Q: The target is the HicB-like antitoxin of toxin-antitoxin system domain-containing protein from Secundilactobacillus.

Target sequence: MAQRLVYPAIFDPTVMINRVQITVPDVPGVKVMGTTNEQAAQKAAEAVGKELVKSNDELPVPSTPGELKTKPGQTVSFIVLDLDEYRK

Starting nanobody, numbered sequentially: QVQLVESGGGSVQAGGSLRLSCAASGKAFSKLVVGWFRQAPGKEREGVAALIPSAGNTYYADSVKGRFTVSLDNAKNTVYLQMNSLKPEDTALYYCAAHEVAVLISLYEEPYDYWGQGTQVTVSA

Backbone model:
């Protein structure tokens, strides 16, 4: 079975008009921007996958949604990826 | 192109159980991400549960965690919402929704492109 990873992500439509920024707190360095939630989510999954395959360290433990601090207008959804798609 | 049809709603006393069904045509659920939503009278529609059928990942709203379970029957191309320990607060019109973005599971409506007509669940005290 492919290894499926799930990380909570903060979706922020307030940073720029007609754009959505996504950050993934459990994977530092992931910040992407898209024109829709869907486009931004695809970019976020790619960024997470590329970041996580850089080392042999244990994968970050996903936070629960309640552990994430959000500002007004931000929402939490989940980014799902198959890490094997990013391994060589 | 994708059509979703819910069934299984009805009336039940508090503490009872119901199983909702969502049958899809036009595309297999293995190619979709599924959400269950509900709208109580006078309230905004809210996400209740979500499922990525191909991976089996699920997520539940805190208000239903432990009481509701989503599952999939690939042969029938049907997703189920098993609702146990029902409360009057669960009274609502329940919708099945789907989208094609396999990397996104969400309890928010915006990503979902396909919606069913809804099925009514009424829980009396």
């Amino acid at each position: 079975m492919a290894q499926r990873l799930v990380y909570p992500a903060i979706f922020d439509p307030t940073v720029m008009i007609n754009r959505v920024q996504i950050t993934v707190p459990d994977v530092p360095g992931v910040k992407v921007m898209g024109t829709t939630n869907e486009q931004a989510a695809q970019k976020a999954a790619e960024a997470v996958g590329k970041e996580l395959v850089k080392s042999n360290d244990e994968l970050p433990v996903p936070s629960t949604p309640g552990e994430l601090k959000t500002k007004p207008g931000q929402t939490v959804s989940f980014i799902v990826l198959d890490l094997d798609e990013y391994r060589k | 192109q994708v059509q979703l049809v819910e069934s299984g709603g009805g009336s039940v006393q508090a503490g009872g159980s119901l199983r909702l069904s969502c049958a899809a045509s036009g595309k297999a659920f293995s190619k979709l991400v599924v959400g269950w939503f509900r709208q109580a009278p006078g309230k905004e529609r809210e996400g209740v549960a979500a499922l990525i059928p191909s991976a089996g990942n699920t997520y539940y709203a805190d208000s239903v965690k432990g009481r509701f379970t989503v599952s999939l029957d690939n042969a029938k191309n049907t997703v189920y919402l098993q609702m146990n320990s029902l409360k009057p607060e669960d009274t609502a019109l329940y919708y099945c929704a789907a989208h094609e973005v396999a990397v996104l599971i969400s309890l928010y409506e915006e990503p979902y492109d396909y919606w069913g007509q809804g099925t009514q669940v009424t829980v009396s005290a």

A: All structures and outcomes here are computed, with none measured by experiment.

Q: What does E109->P + P111->V do in the nanobody's CDR3?

A: Predicted binding is stronger, and this candidate becomes the parent sequence. Position 109 has no lasting contact with the target either way, while V111 brushes target N37 as well as the E38 that proline reached. Such light contacts explain little, though moving the proline may favor a useful loop shape.

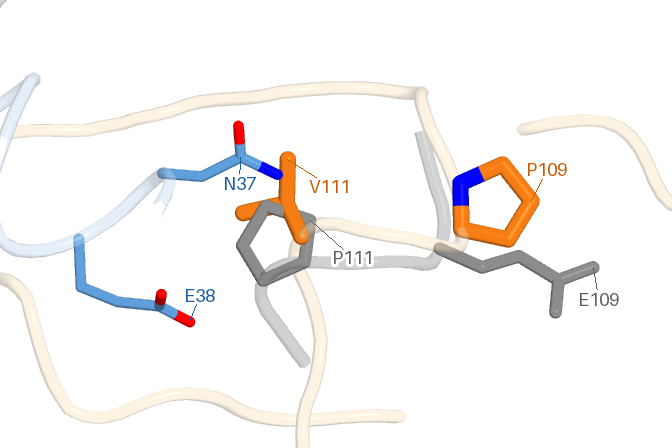
E109->P + P111->V near target N37 and E38, with old side chains gray, new ones orange and target residues blue. Dashes in these pictures mark polar contacts in a single prediction; the description keeps to bonds found in a majority of the models.

Q: What about F29->L in CDR1 + I52->L in CDR2?

A: The pair strengthens predicted binding and is carried forward. Position 29 stays off the target. I52 rested against target V80, whereas L52 only grazes V80 and R4, so the contacts do not account for the gain.

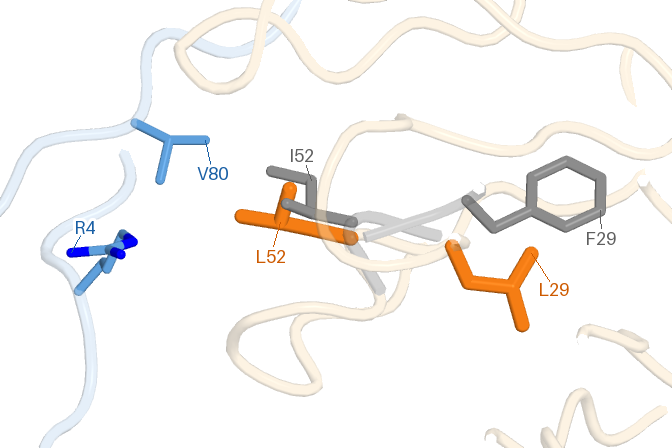
F29->L + I52->L, with target R4 and V80.

Q: And A55->P in CDR2 + V111->A in CDR3?

A: Predicted binding is weaker, so the parent sequence stays. P55 lies against target R4 as alanine did, and A111 keeps the faint contact with target N37 and E38. Proline might strain CDR2, or alanine might offer too little surface, but the effects cannot be separated.

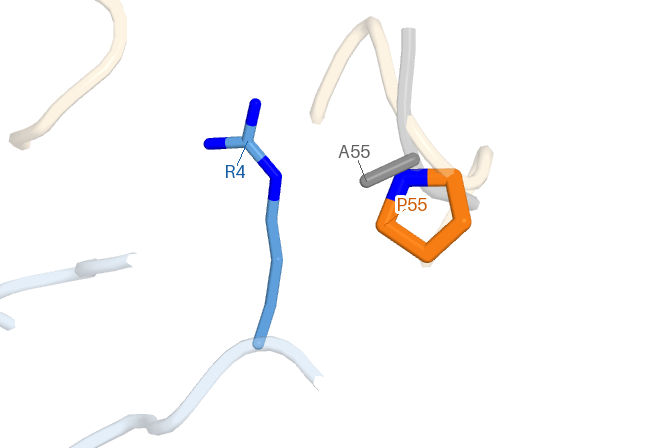
A55->P beside target R4.

Q: How does I105->T in CDR3 fare?

A: Predicted binding is much weaker, and the candidate is dropped. I105 hydrogen-bonds backbone to backbone with F78 in a target strand and lays its side chain against target V80. With threonine, the nanobody cannot be placed reliably. A smaller, polar side chain probably covers this hydrophobic patch poorly.

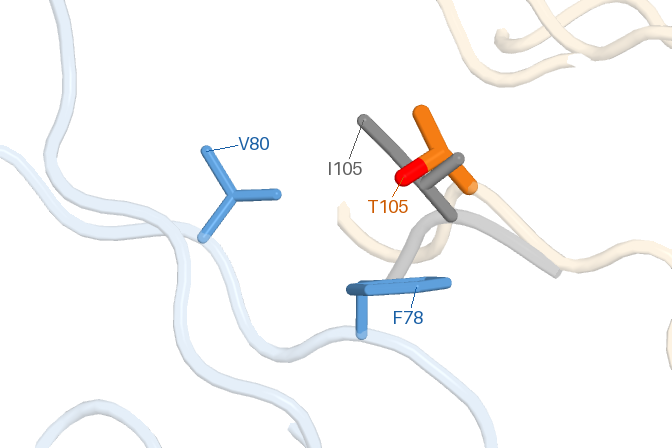
I105->T overlaid on the parent's pose, with target F78 and V80.

Q: What happens with S106->D + Y108->P, both in CDR3?

A: This candidate is also rejected, with much weaker predicted binding. In the parent sequence, S106 hydrogen-bonds to target S77 and Y108 leans on target T75, but the candidate has no dependable binding arrangement. Either a charge beside the strand or a proline constraining the loop could be responsible.

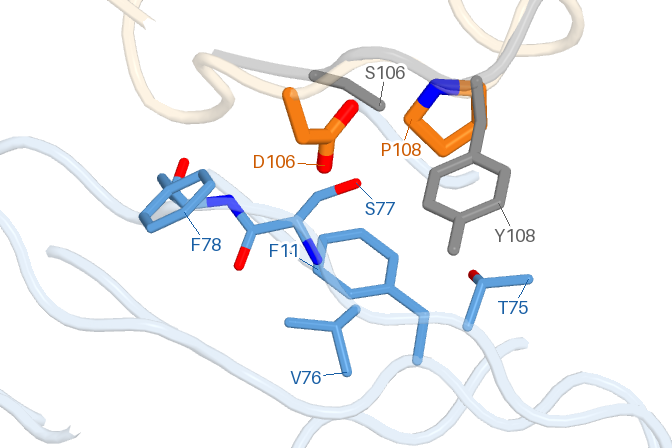
S106->D + Y108->P overlaid on the parent's pose, with target F11, T75, S77 and F78.

Q: And Y108->P + E110->D in the same loop?

A: Predicted binding is much weaker, and neither substitution is kept. P108 still meets target T75, D110 hydrogen-bonds to target N37 where glutamate only brushed it, and nanobody V111 settles against target E38. These contacts do not explain the loss. Proline at 108 is common to this candidate and the previous one, which makes it a suspect without isolating it.

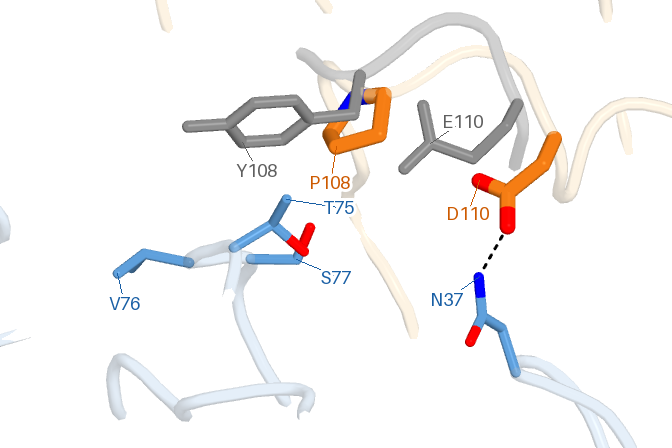
Y108->P + E110->D, with target N37, T75, V76 and S77.

Q: What comes of L52->V in CDR2 + A102->V in CDR3?

A: They weaken predicted binding and are discarded. The shorter V52 loses the light contact with target R4 while still grazing V80. V102 skims target V80 just as alanine did. Reduced reach at 52 is a plausible cause, though 102 may contribute.

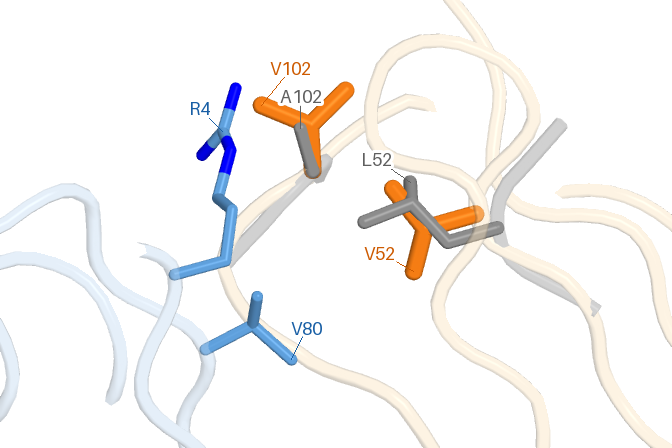
L52->V + A102->V, with target R4 and V80.

Q: How about Y59->K in CDR2 + V111->R in CDR3?

A: Predicted binding becomes much weaker, so the parent sequence stands. Y59 normally sits against target P65 and F78, and V111 lightly meets target N37 and E38. The candidate's placement is uncertain. Lysine seems a poor substitute for an aromatic ring on that nonpolar surface, but the bulky arginine could also interfere.

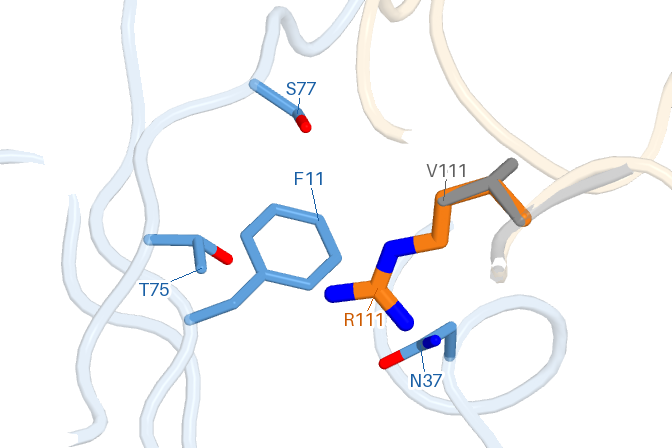
V111->R overlaid on the parent's pose, with target F11, N37, T75 and S77.

Q: What does A102->T do alone in CDR3?

A: It gives stronger predicted binding and joins the parent sequence. Threonine makes only glancing contact with target V80, like alanine, but nanobody L52 now sits firmly against V80. The benefit may therefore be indirect, with T102 helping to position its surroundings.

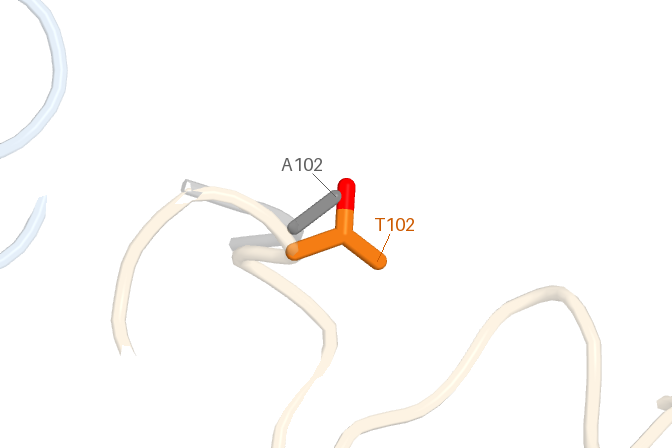
A102->T, with no target residue close enough to be drawn.

Q: And L52->E in CDR2?

A: Predicted binding is much weaker, and leucine stays. Glutamate forms a salt bridge with target R4 while still lying against V80. The cost of stripping water from a charge next to that hydrophobic valine probably outweighs the new attraction.

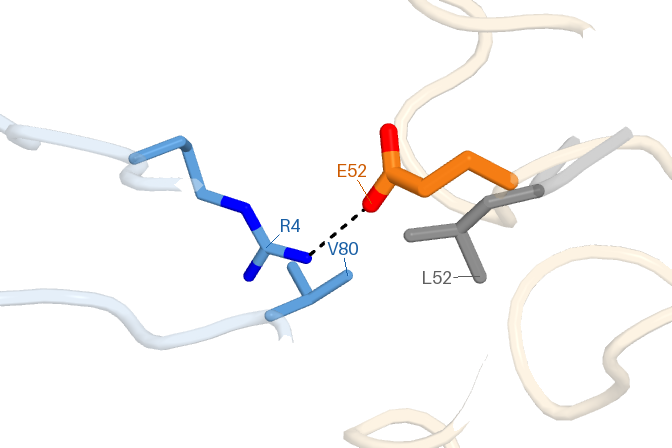
L52->E, with target R4 and V80.

Q: What follows from L104->I + I105->V in CDR3?

A: Weaker predicted binding rules this candidate out. I104 keeps leucine's contacts with target F11, N37 and A41. V105 retains the backbone hydrogen bond to target F78 but no longer rests on V80, and nanobody V103 loses target A45. Even conservative substitutions appear to loosen this close fit, though neither can be blamed alone.

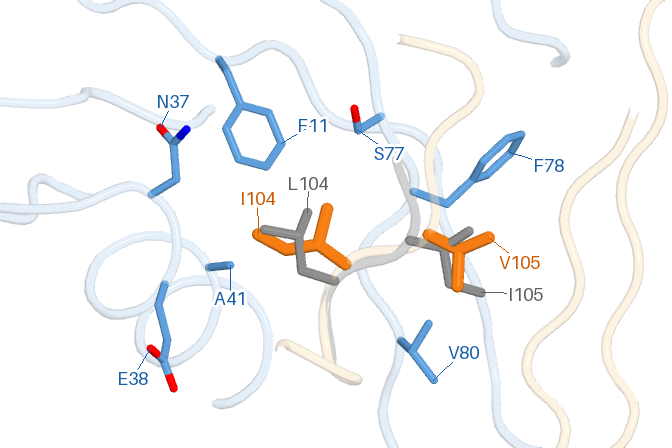
L104->I + I105->V, with target F11, N37, A41, F78 and V80.

Q: What about L104->Q by itself?

A: Predicted binding is much weaker, so L104 remains. Glutamine still touches target F11, meets S77 and hydrogen-bonds to N37 and S77, but gives up the contact with A41. Nanobody N57 also gains contact with target Q3 and a hydrogen bond to the R4 backbone. The added polar bonds apparently cannot replace a hydrophobic side chain between F11 and A41.

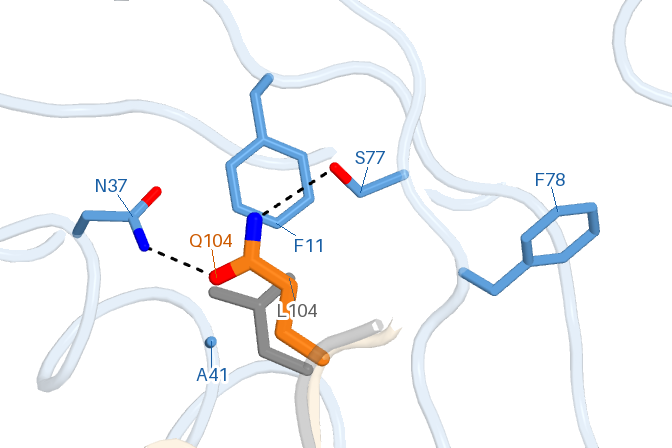
L104->Q, with target F11, N37, A41 and S77.

Q: How does A55->I in CDR2 + Y108->I in CDR3 turn out?

A: Predicted binding is much stronger, making this the new parent sequence. I55 offers a larger nonpolar surface to target R4. Where Y108 leaned on target T75, I108 lightly touches F11, N37, T75 and S77. Nanobody Y59 also gains contacts with target P65 and V76, including a hydrogen bond to the V76 backbone. The whole nanobody may seat better, but the credit belongs to the pair.

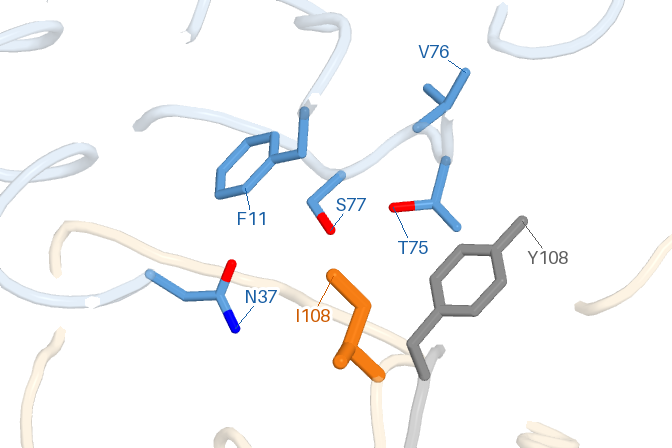
Y108->I, with target F11, N37, T75, V76 and S77.

Q: And V101->N + S106->G in CDR3?

A: The result is much weaker predicted binding, and both are dropped. N101 keeps valine's contact with target E38 but loses Q42, and glycine lacks the hydroxyl that bonded to target S77. Nanobody V103 also loses target A45. Y59 and I108 of the nanobody move against target S77 and F11 respectively, apparently too little to offset the looser hold on helix and strand.

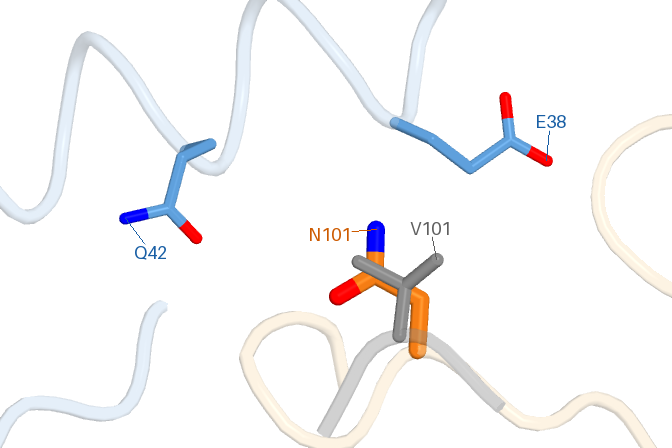
V101->N, with target E38 and Q42.

Q: What is the effect of Y59->E in CDR2 + S106->K in CDR3?

A: Predicted binding is much weaker, leaving the parent sequence unchanged. No trustworthy complex emerges. The substitutions remove the ring that covered target P65, V76 and F78, along with the hydroxyls that bonded to the V76 backbone and S77. Either charge sign at 59 or 106 has now accompanied a large loss, although always alongside another substitution.

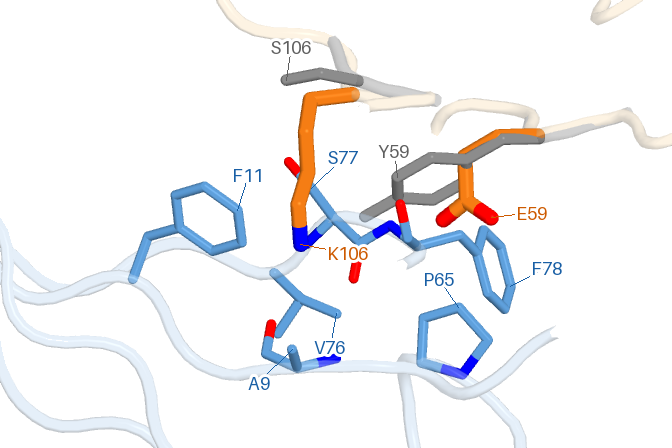
Y59->E + S106->K overlaid on the parent's pose, with target P65, V76, S77 and F78.

Q: What does T102->Y do in CDR3?

A: It makes predicted binding much weaker and is not kept. Tyrosine loses threonine's slight contact with target V80 and finds no stable replacement. The nanobody shifts, with its V101 leaving target Q42 and its L104 leaving target N37. The ring is probably too large for this position.

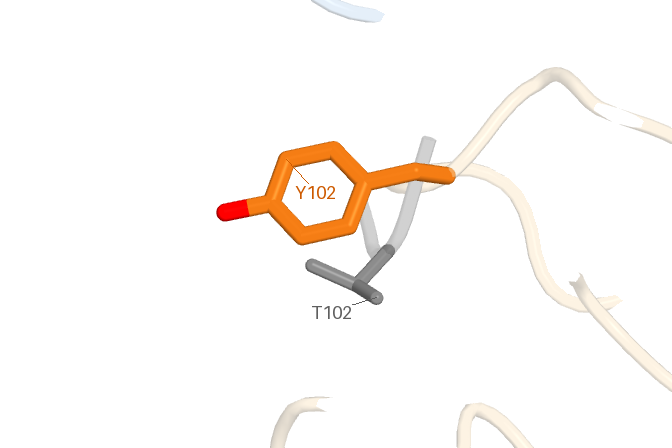
T102->Y, with no target residue near enough to show.

Q: How about N57->Q + Y59->F in CDR2?

A: Predicted binding is about the same, and the parent sequence is retained. Q57 rests on target V6 as asparagine did. F59 keeps the contacts with target P65, V76 and F78 but loses the hydrogen bond to the V76 backbone. This suggests that the ring matters more than its hydroxyl, unless Q57 masks a loss.

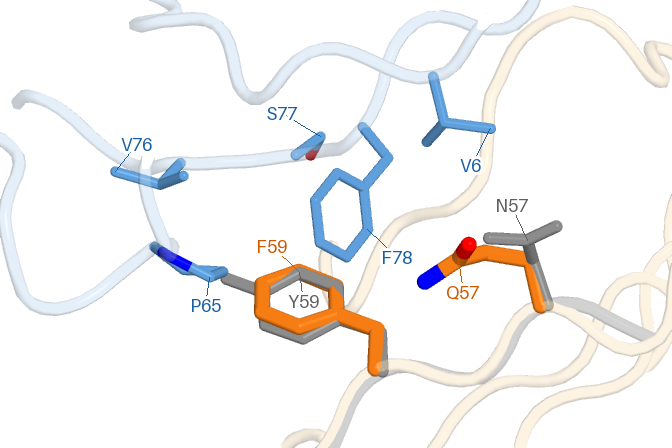
N57->Q + Y59->F, with target V6, P65, V76 and F78.

Q: And I108->S in CDR3?

A: Predicted binding is much weaker, so isoleucine stays. Serine still brushes target T75 and S77 but no longer reaches F11 or N37. Nanobody Y59 also loses target P65 and V76, including the hydrogen bond. Despite its light contacts, I108 seems to support the seating of CDR2.

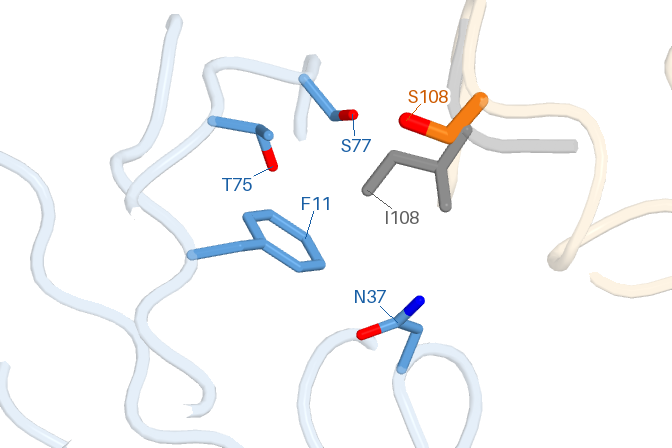
I108->S, with target F11, N37, T75 and S77.

Q: Which design is best overall?

A: It is the parent sequence carrying F29->L + I52->L + A55->I + A102->T + Y108->I + E109->P + P111->V. Its predicted binding is much stronger than the starting nanobody's, and its interface is modelled with confidence.

Final sequence: QVQLVESGGGSVQAGGSLRLSCAASGKALSKLVVGWFRQAPGKEREGVAALLPSIGNTYYADSVKGRFTVSLDNAKNTVYLQMNSLKPEDTALYYCAAHEVTVLISLIPEVYDYWGQGTQVTVSA

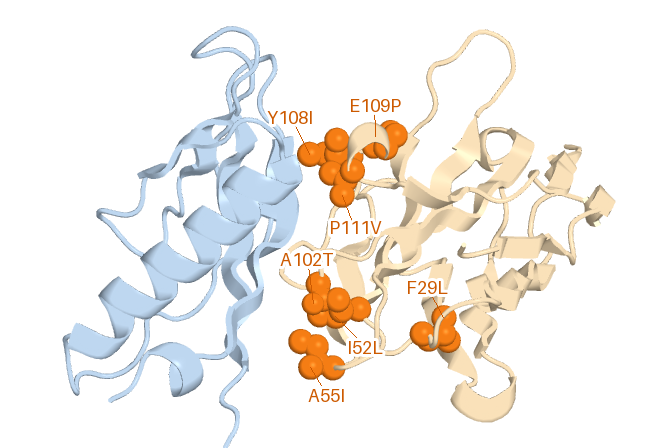
The final complex, with the target pale blue, the nanobody pale orange and side chains that differ from the start as orange spheres.

Q: What does this target want from a binder?

A: The predictions favor a CDR3 whose backbone pairs with the target strand, V103 with target V80 and I105 with target F78, surrounded by well-fitted hydrophobic side chains. Nanobody V101 and V103 cover the target helix at E38, A41, Q42 and A45, L104 lies against target F11, N37 and A41, and I105 covers target F78 and V80. Serine at 106 supplies a hydrogen bond to target S77. Threonine suits 102 and isoleucine suits 108, probably by supporting neighboring contacts.

In CDR2, the predictions favor leucine at 52 against target V80 and an aromatic ring at 59 over target P65, V76 and F78. Isoleucine at 55 against target R4 belongs to the best design, though its own contribution is not isolated.

They disfavor a charge at 52, polar replacements at 104, 105 and 108, and a bulky ring at 102. Charges at 59 or 106 and proline at 108 also look unfavorable, on the evidence of paired substitutions only. Here, a new salt bridge or hydrogen bond does not make up for lost hydrophobic fit in predicted binding.